Client: The target is a putative beta-lactamase-inhibitor-like PepSY-like domain-containing protein from Flavobacterium.

Target sequence: MKNLTLLFTLLTINLVIGQVQKQHVVEVPIEVSNAFEQAYPHKNVVWSSDFEGHNNQQLTYIAKFKVENREVAVHYDQAGHFELIEEALSLSGLKAAITKYIAKNYGTFKSTEAVKIIDSQNKTTYEVGITDNTYFFDLQFDDTGYFLQLIDKN

Starting nanobody, numbered sequentially: EVQLVESGGGLVQPGGSLRLSCAASGSIFNVLLMAWYRQAPGKGRELVAGIFRKGRINYADSVKGRFTISRDNAKNTLYLQMNSLRPEDTAVYYCAFLPPPTPTNTGGQYWGQGTLVTVSS

Here is the predicted structure of the unmutated complex.
Amino acid sequence: MKNLTLLFTLLTINLVIGQVQKQHVVEVPIEVSNAFEQAYPHKNVVWSSDFEGHNNQQLTYIAKFKVENREVAVHYDQAGHFELIEEALSLSGLKAAITKYIAKNYGTFKSTEAVKIIDSQNKTTYEVGITDNTYFFDLQFDDTGYFLQLIDKN
Amino acid sequence: EVQLVESGGGLVQPGGSLRLSCAASGSIFNVLLMAWYRQAPGKGRELVAGIFRKGRINYADSVKGRFTISRDNAKNTLYLQMNSLRPEDTAVYYCAFLPPPTPTNTGGQYWGQGTLVTVSS
Repeated sequence: MKNLTLLFTLLTINLVIGQVQKQHVVEVPIEVSNAFEQAYPHKNVVWSSDFEGHNNQQLTYIAKFKVENREVAVHYDQAGHFELIEEALSLSGLKAAITKYIAKNYGTFKSTEAVKIIDSQNKTTYEVGITDNTYFFDLQFDDTGYFLQLIDKN
Repeated sequence: EVQLVESGGGLVQPGGSLRLSCAASGSIFNVLLMAWYRQAPGKGRELVAGIFRKGRINYADSVKGRFTISRDNAKNTLYLQMNSLRPEDTAVYYCAFLPPPTPTNTGGQYWGQGTLVTVSS
């Protein structure tokens, strides 16, 4: 199972003065940067990398940028193959099936963010971050708004 | 079908103590969160205390130092020891279990019917 989580946390960089510039720079393979530039020319992109996949052994490159004031994150493997795109989604843009499911089954929790995810096989899913200010979960839904799984973020 | 049964509520004077129990009357395995919520008249349900998997415990600020949550893992039973009770603790107390979803489980919180706690002189 891929570790698909809301990319809410990439703004946290543990910086130590004097070391920070070396750790901020992600060296992106030319195949990855070329794939991104071909698909999304002239974007102000911030790169990161992470280990994903089985036993966190797959190195993934993540391009973050904005489209019409919405955050977008595109994931590539080391060879520049597209893996998925995450698009920030307003809570008011969630399908009614999703909001009804959350209200029914997680009634003491509030939704805080949502993303639309499209993978390399053109399959759409949605993730909604929920919290009661103490406990945090992501809920995943298929393209019709049917619940798929809960992701523990605690 | 899983049902949660609360017990131990009642009428108590300010400064008194009560112990609430919540037992599952069905099959719940691998519970992520066992929690007590309460609802005073005209208000929403609020978290009182929770035990997250592996034993991490959280309390609402209003009950820290007065209430103690505990569980018996073998029995899937949750307890709330309430000491130094105050009139503002008056509410219906609910237990809630959050199991992880499985292929045959719809997911979501399971709720008891509630037990009334009244703190009044």

Consultant: All structures and binding effects here are computational predictions, not measurements.

Client: In CDR2, the binder's Arg56 rests against target Asn154. Is the p.Arg56Asp variant a weaker or stronger partner?

Consultant: Weaker, the predictions suggest, with no reliable docking. Aspartate is short and negative, so it may miss Asn154 or be repelled by nearby target Asp152.

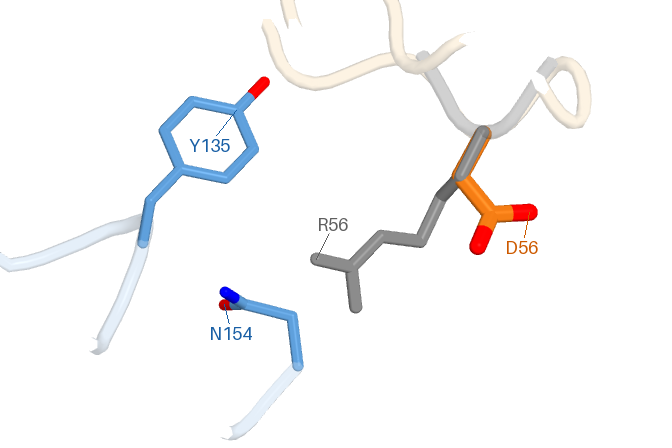
p.Arg56Asp overlaid on the baseline pose near target Tyr135 and Asn154, with the old side chain gray, the new orange and target residues blue. Only one of the repeated predictions is pictured each time, with dashes for its possible hydrogen bonds; only those that persist from model to model count as bonds in the text.

Client: The binder's Arg53 forms a salt bridge with target Asp152. Does p.Arg53Leu make a better binder?

Consultant: No, a worse one is predicted, and its placement is uncertain. Leucine cannot pair with a carboxylate, which probably costs this baseline a useful attraction.

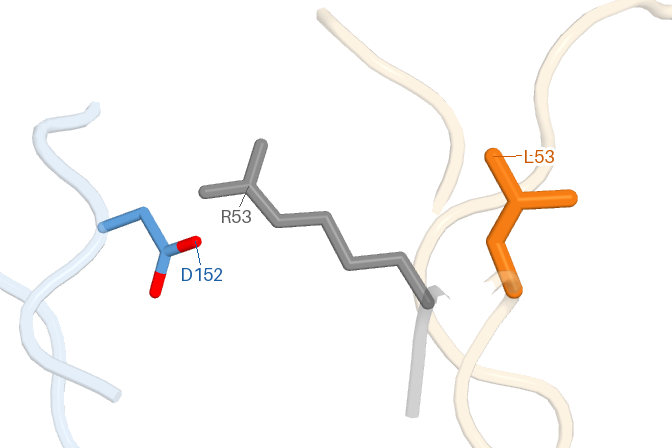
p.Arg53Leu overlaid on the baseline pose near target Asp152.

Client: Could p.Phe52Thr with p.Gly108Pro boost predicted affinity? The binder's Phe52 lies against target Tyr135, Phe137, Asp152 and Asn154, while Gly108 in CDR3 grazes target Asn105 and Tyr106.

Consultant: No, the pair is expected to reduce it, and no dependable complex emerges. Threonine offers less nonpolar surface and proline restricts the loop, but either could be responsible.

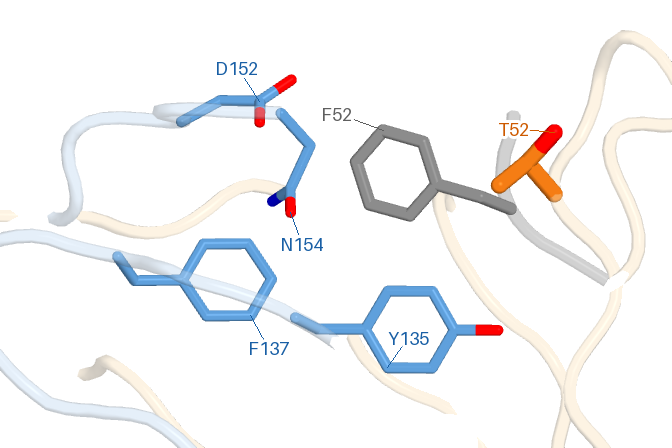
p.Phe52Thr overlaid on the baseline pose near target Tyr135, Phe137, Asp152 and Asn154.

Client: In CDR1, the binder's Leu33 presses on target Tyr135. Is p.Leu33Phe weaker or stronger?

Consultant: Weaker, by prediction, without a trustworthy pose. The larger, rigid ring may crowd Tyr135, which several binder residues already surround.

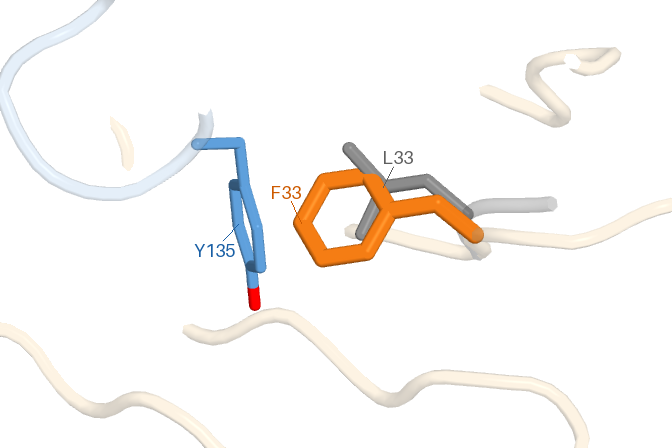
p.Leu33Phe overlaid on the baseline pose near target Tyr135.

Client: The binder's Gln109 shares a backbone hydrogen bond with target Asn105, lies against Tyr106 and Phe109, and hydrogen-bonds to Thr108 and the Gly107 backbone. Does p.Gln109His improve the binder?

Consultant: No, predicted binding worsens and the docking becomes doubtful. Histidine can form hydrogen bonds, but its ring probably cannot match glutamine's geometry.

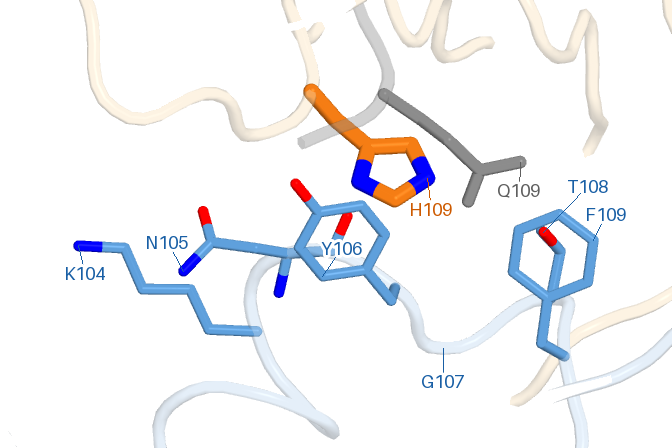
p.Gln109His beside target residues Lys104 through Phe109.

Client: Could p.Leu32Phe with p.Arg56Tyr raise predicted affinity? The binder's Leu32 only brushes target Phe137, Leu150 and Asp152, and Arg56 meets target Asn154.

Consultant: No, computed affinity falls, with no convincing pose. The rings may be awkward to fit, or the lost charge may matter; this trial cannot separate the substitutions.

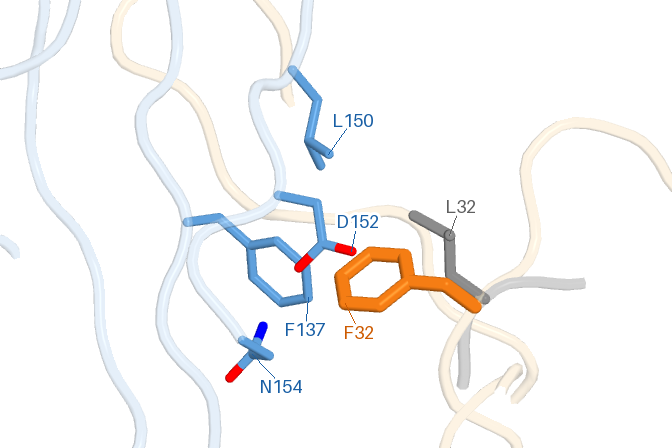
p.Leu32Phe overlaid on the baseline pose near target Phe137, Leu150, Asp152 and Asn154.

Client: Is p.Gln109Tyr weaker or stronger? It replaces the binder glutamine that engages target Asn105 through Phe109.

Consultant: Weaker, the modelling indicates, and it cannot be placed with confidence. Aromatic target neighbours might seem to invite tyrosine, but this spot apparently needs a slimmer hydrogen-bonding group.

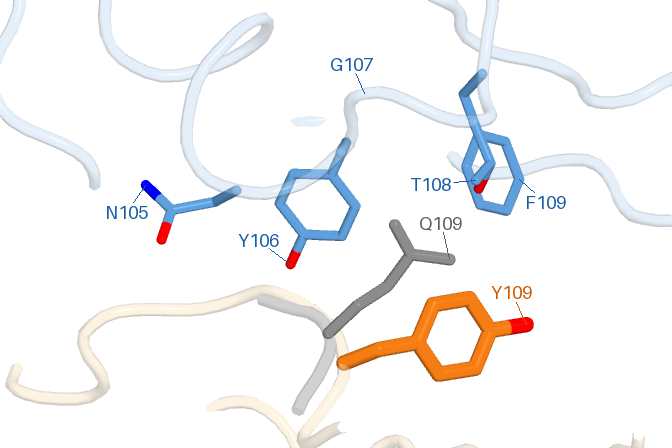
p.Gln109Tyr beside target residues Asn105 through Phe109.

Client: The backbone of the binder's Gly50 hydrogen-bonds to target Tyr135. Does p.Gly50Pro make a better binder?

Consultant: No, a worse one is expected, with no settled docking. Proline lacks a backbone NH and adds a ring, so it may distort the strand or block Tyr135's close approach.

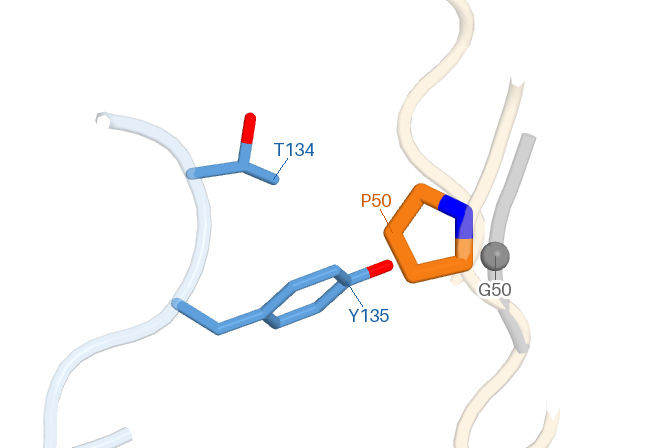
p.Gly50Pro overlaid on the baseline pose near target Thr134 and Tyr135.

Client: Could p.Gln109Asp boost predicted affinity, given the binder glutamine's bonds to target Asn105, Gly107 and Thr108?

Consultant: No, it is predicted to weaken binding, and the pose is unreliable. Aspartate is shorter, charged and unable to donate a side-chain hydrogen bond, any of which could upset that network.

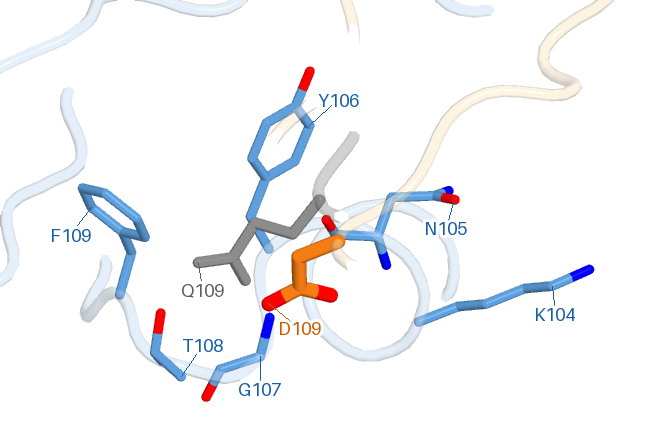
p.Gln109Asp beside target residues Lys104 through Phe109.

Client: In CDR3, the binder's Thr106 makes a backbone hydrogen bond to target Tyr101. Is p.Thr106Gln weaker or stronger?

Consultant: Stronger, the predictions say, and it becomes the baseline. Gln106 keeps that bond, settles against target Tyr146 and Phe147, and hydrogen-bonds to Tyr146 and the Phe147 backbone. Its length seems to bring an amide to partners that threonine could not reach.

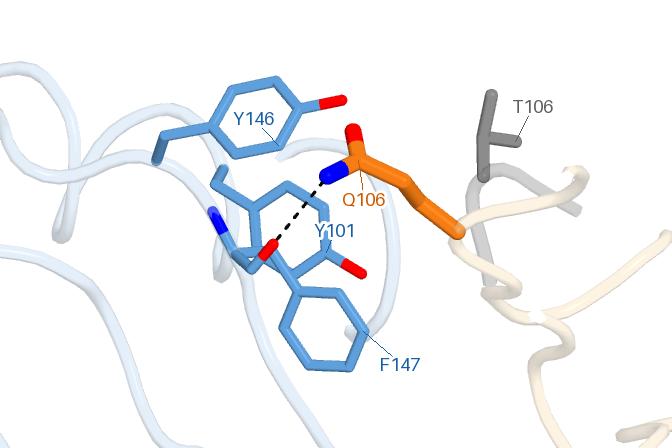
p.Thr106Gln beside target Tyr101, Tyr146 and Phe147.

Client: Does p.Arg53Ser improve this baseline, where the binder's Arg53 still pairs with target Asp152?

Consultant: No, it is predicted to bind worse. Ser53 makes no lasting contact with the target. As with leucine, losing the long, positive side chain is the likely cost.

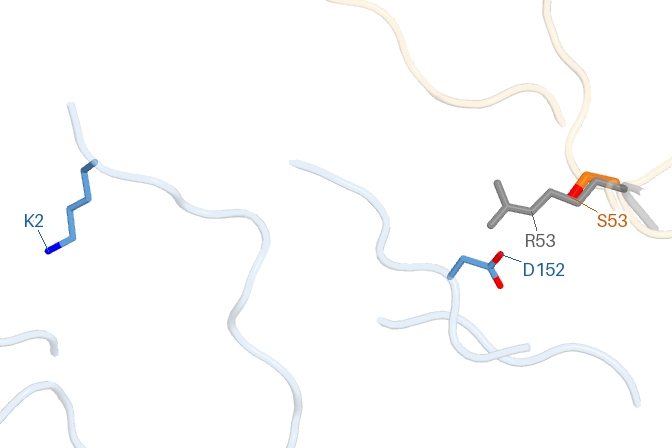
p.Arg53Ser with target Lys2 and Asp152.

Client: Neither Lys54 in the binder's CDR2 nor Pro100 in CDR3 touches the target consistently. Could p.Lys54Asn with p.Pro100Arg boost predicted affinity?

Consultant: Yes, they are expected to, and both join the baseline. Arg100 hydrogen-bonds to the backbone of target Leu150, and binder Gly108 gains a backbone bond to target Asn105. Asn54 has no steady partner. The new CDR3 bonds are a plausible explanation, but neither substitution is tested alone.

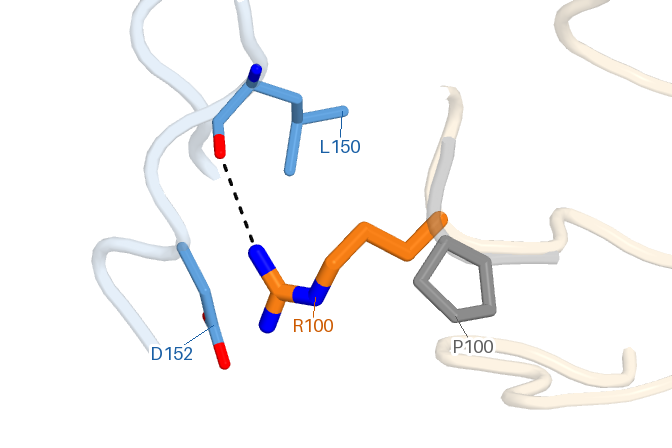
p.Pro100Arg near target Leu150 and Asp152.

Client: Is p.Phe52Leu weaker or stronger? The binder's ring there touches target Tyr135, Phe137, Asp152 and Asn154.

Consultant: Stronger, as modelled, so it is carried forward. Leu52 retains only Tyr135 and Asn154. Binder Arg45 now leans on target Thr108, but Leu32 loses its packing against target Leu150, and the Arg53 salt bridge disappears. The contacts do not readily explain the gain; perhaps a smaller, still hydrophobic residue lets the binder seat differently.

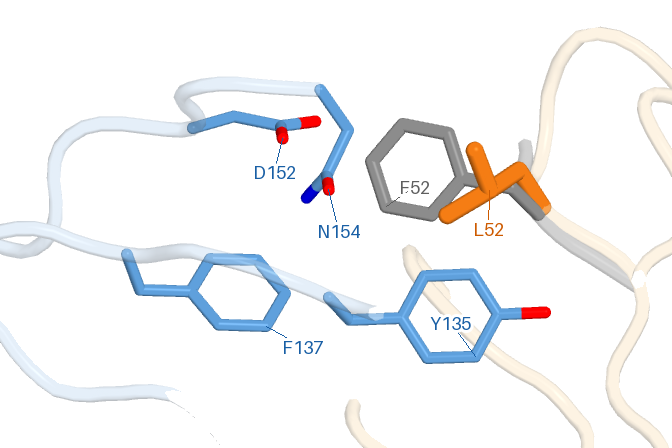
p.Phe52Leu beside target Tyr135, Phe137, Asp152 and Asn154.

Client: The binder's Gln109 still engages target Asn105 through Phe109. Does p.Gln109Glu make a better binder?

Consultant: No, a worse one is predicted. Glu109 keeps those contacts, and adds packing against target Thr108 and a hydrogen bond to its backbone, while binder Leu32 regains target Leu150. However, Thr108 loses its hydrogen bond with binder Tyr37 and its contact with Arg45, and binder Gln106 stops packing against target Tyr146. Glutamate has glutamine's shape, so the neutral amide is probably what matters.

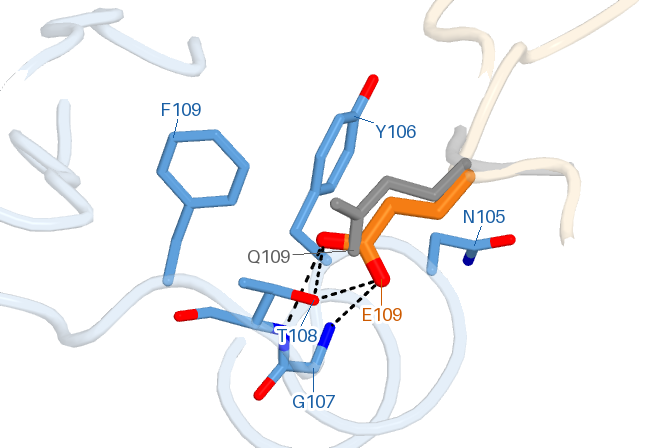
p.Gln109Glu beside target residues Asn105 through Phe109.

Client: The binder's Arg56 now only skims target Thr134, Tyr135 and Asn154. Could p.Arg56Lys raise predicted affinity?

Consultant: No, modelled binding stays about level, and the baseline stands. Lys56 has no persistent target contact, although binder Pro103 picks up target Leu148. Given the aspartate result, charge may matter more here than any particular contact.

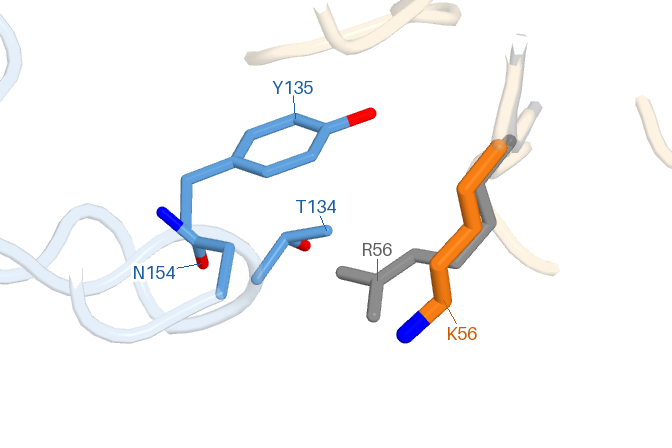
p.Arg56Lys near target Thr134, Tyr135 and Asn154.

Client: Is p.Arg56Tyr with p.Gln106Trp weaker or stronger? The binder's Arg56 has just those light contacts, while Gln106 bonds to target Tyr101 and Tyr146 and rests on Tyr146 and Phe147.

Consultant: Far weaker, by prediction, with no credible pose. Tryptophan may be too bulky to replace the amide, but Tyr56 appears in an earlier weaker pair too, so neither takes the blame alone.

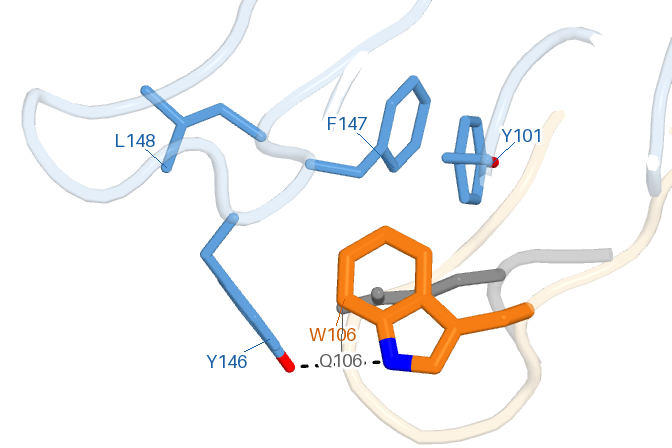
p.Gln106Trp beside target Tyr101, Tyr146, Phe147 and Leu148.

Client: The binder's Gly107 just grazes target Asn105. Does p.Gly107Tyr improve the binder?

Consultant: No, predicted binding is about the same, so it is not kept. Tyr107 also only grazes Asn105, suggesting the ring finds little to grip. Binder Pro103 gains packing against target Leu148, and Gln106 against target Tyr101, without evident benefit.

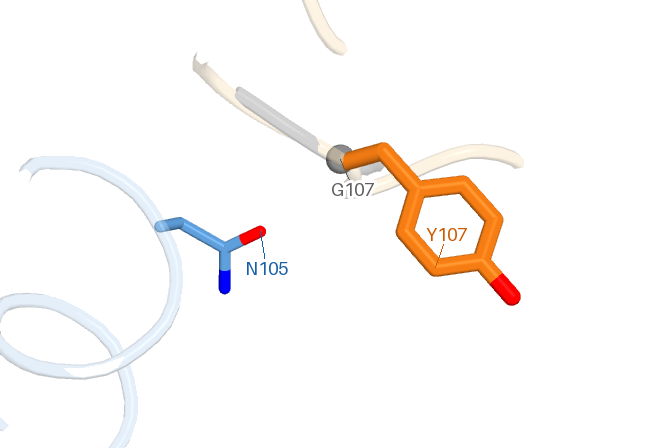
p.Gly107Tyr near target Asn105.

Client: Which design is best overall?

Consultant: The one carrying p.Phe52Leu, p.Lys54Asn, p.Pro100Arg and p.Thr106Gln. It is predicted to bind far better than the start, with a confidently modelled interface.

Final sequence: EVQLVESGGGLVQPGGSLRLSCAASGSIFNVLLMAWYRQAPGKGRELVAGILRNGRINYADSVKGRFTISRDNAKNTLYLQMNSLRPEDTAVYYCAFLPRPTPTNQGGQYWGQGTLVTVSS

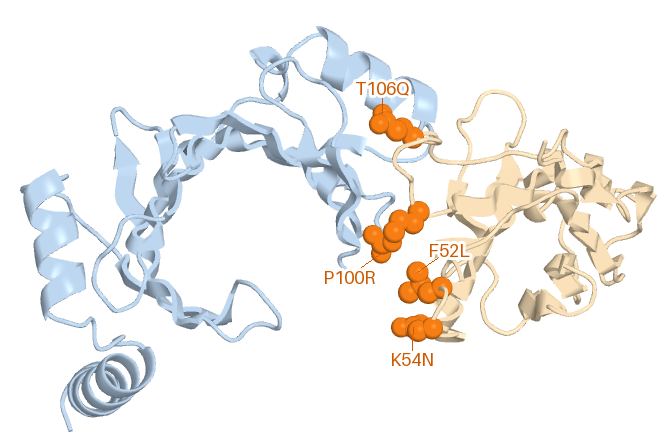
The final complex, with the target pale blue, the binder pale orange and side chains differing from the start as orange spheres.

Client: What does this target want from a binder?

Consultant: The predictions favor a close fit around target Tyr135, supplied by binder Leu33, Leu47, Gly50, Leu52 and Asn58. Leucine is preferred to phenylalanine at 33 and 52, and glycine to proline at 50.

They also favor neutral amides in the binder's CDR3: Gln109 for target Asn105 through Phe109, and Gln106 for target Tyr101, Tyr146 and Phe147. Binder Leu98 and Pro101 cover hydrophobic target side chains, and Arg100, introduced alongside Asn54, reaches the target's Leu150 backbone. Framework Tyr37, Arg45 and Trp111 gather around target Thr108, though they are never varied.

The predictions argue against rings or acids at binder position 109, aspartate at 56, where arginine and lysine serve similarly, and leucine or serine in place of Arg53, although its salt bridge is absent from the final model. No variant that adds an aromatic ring improves predicted binding.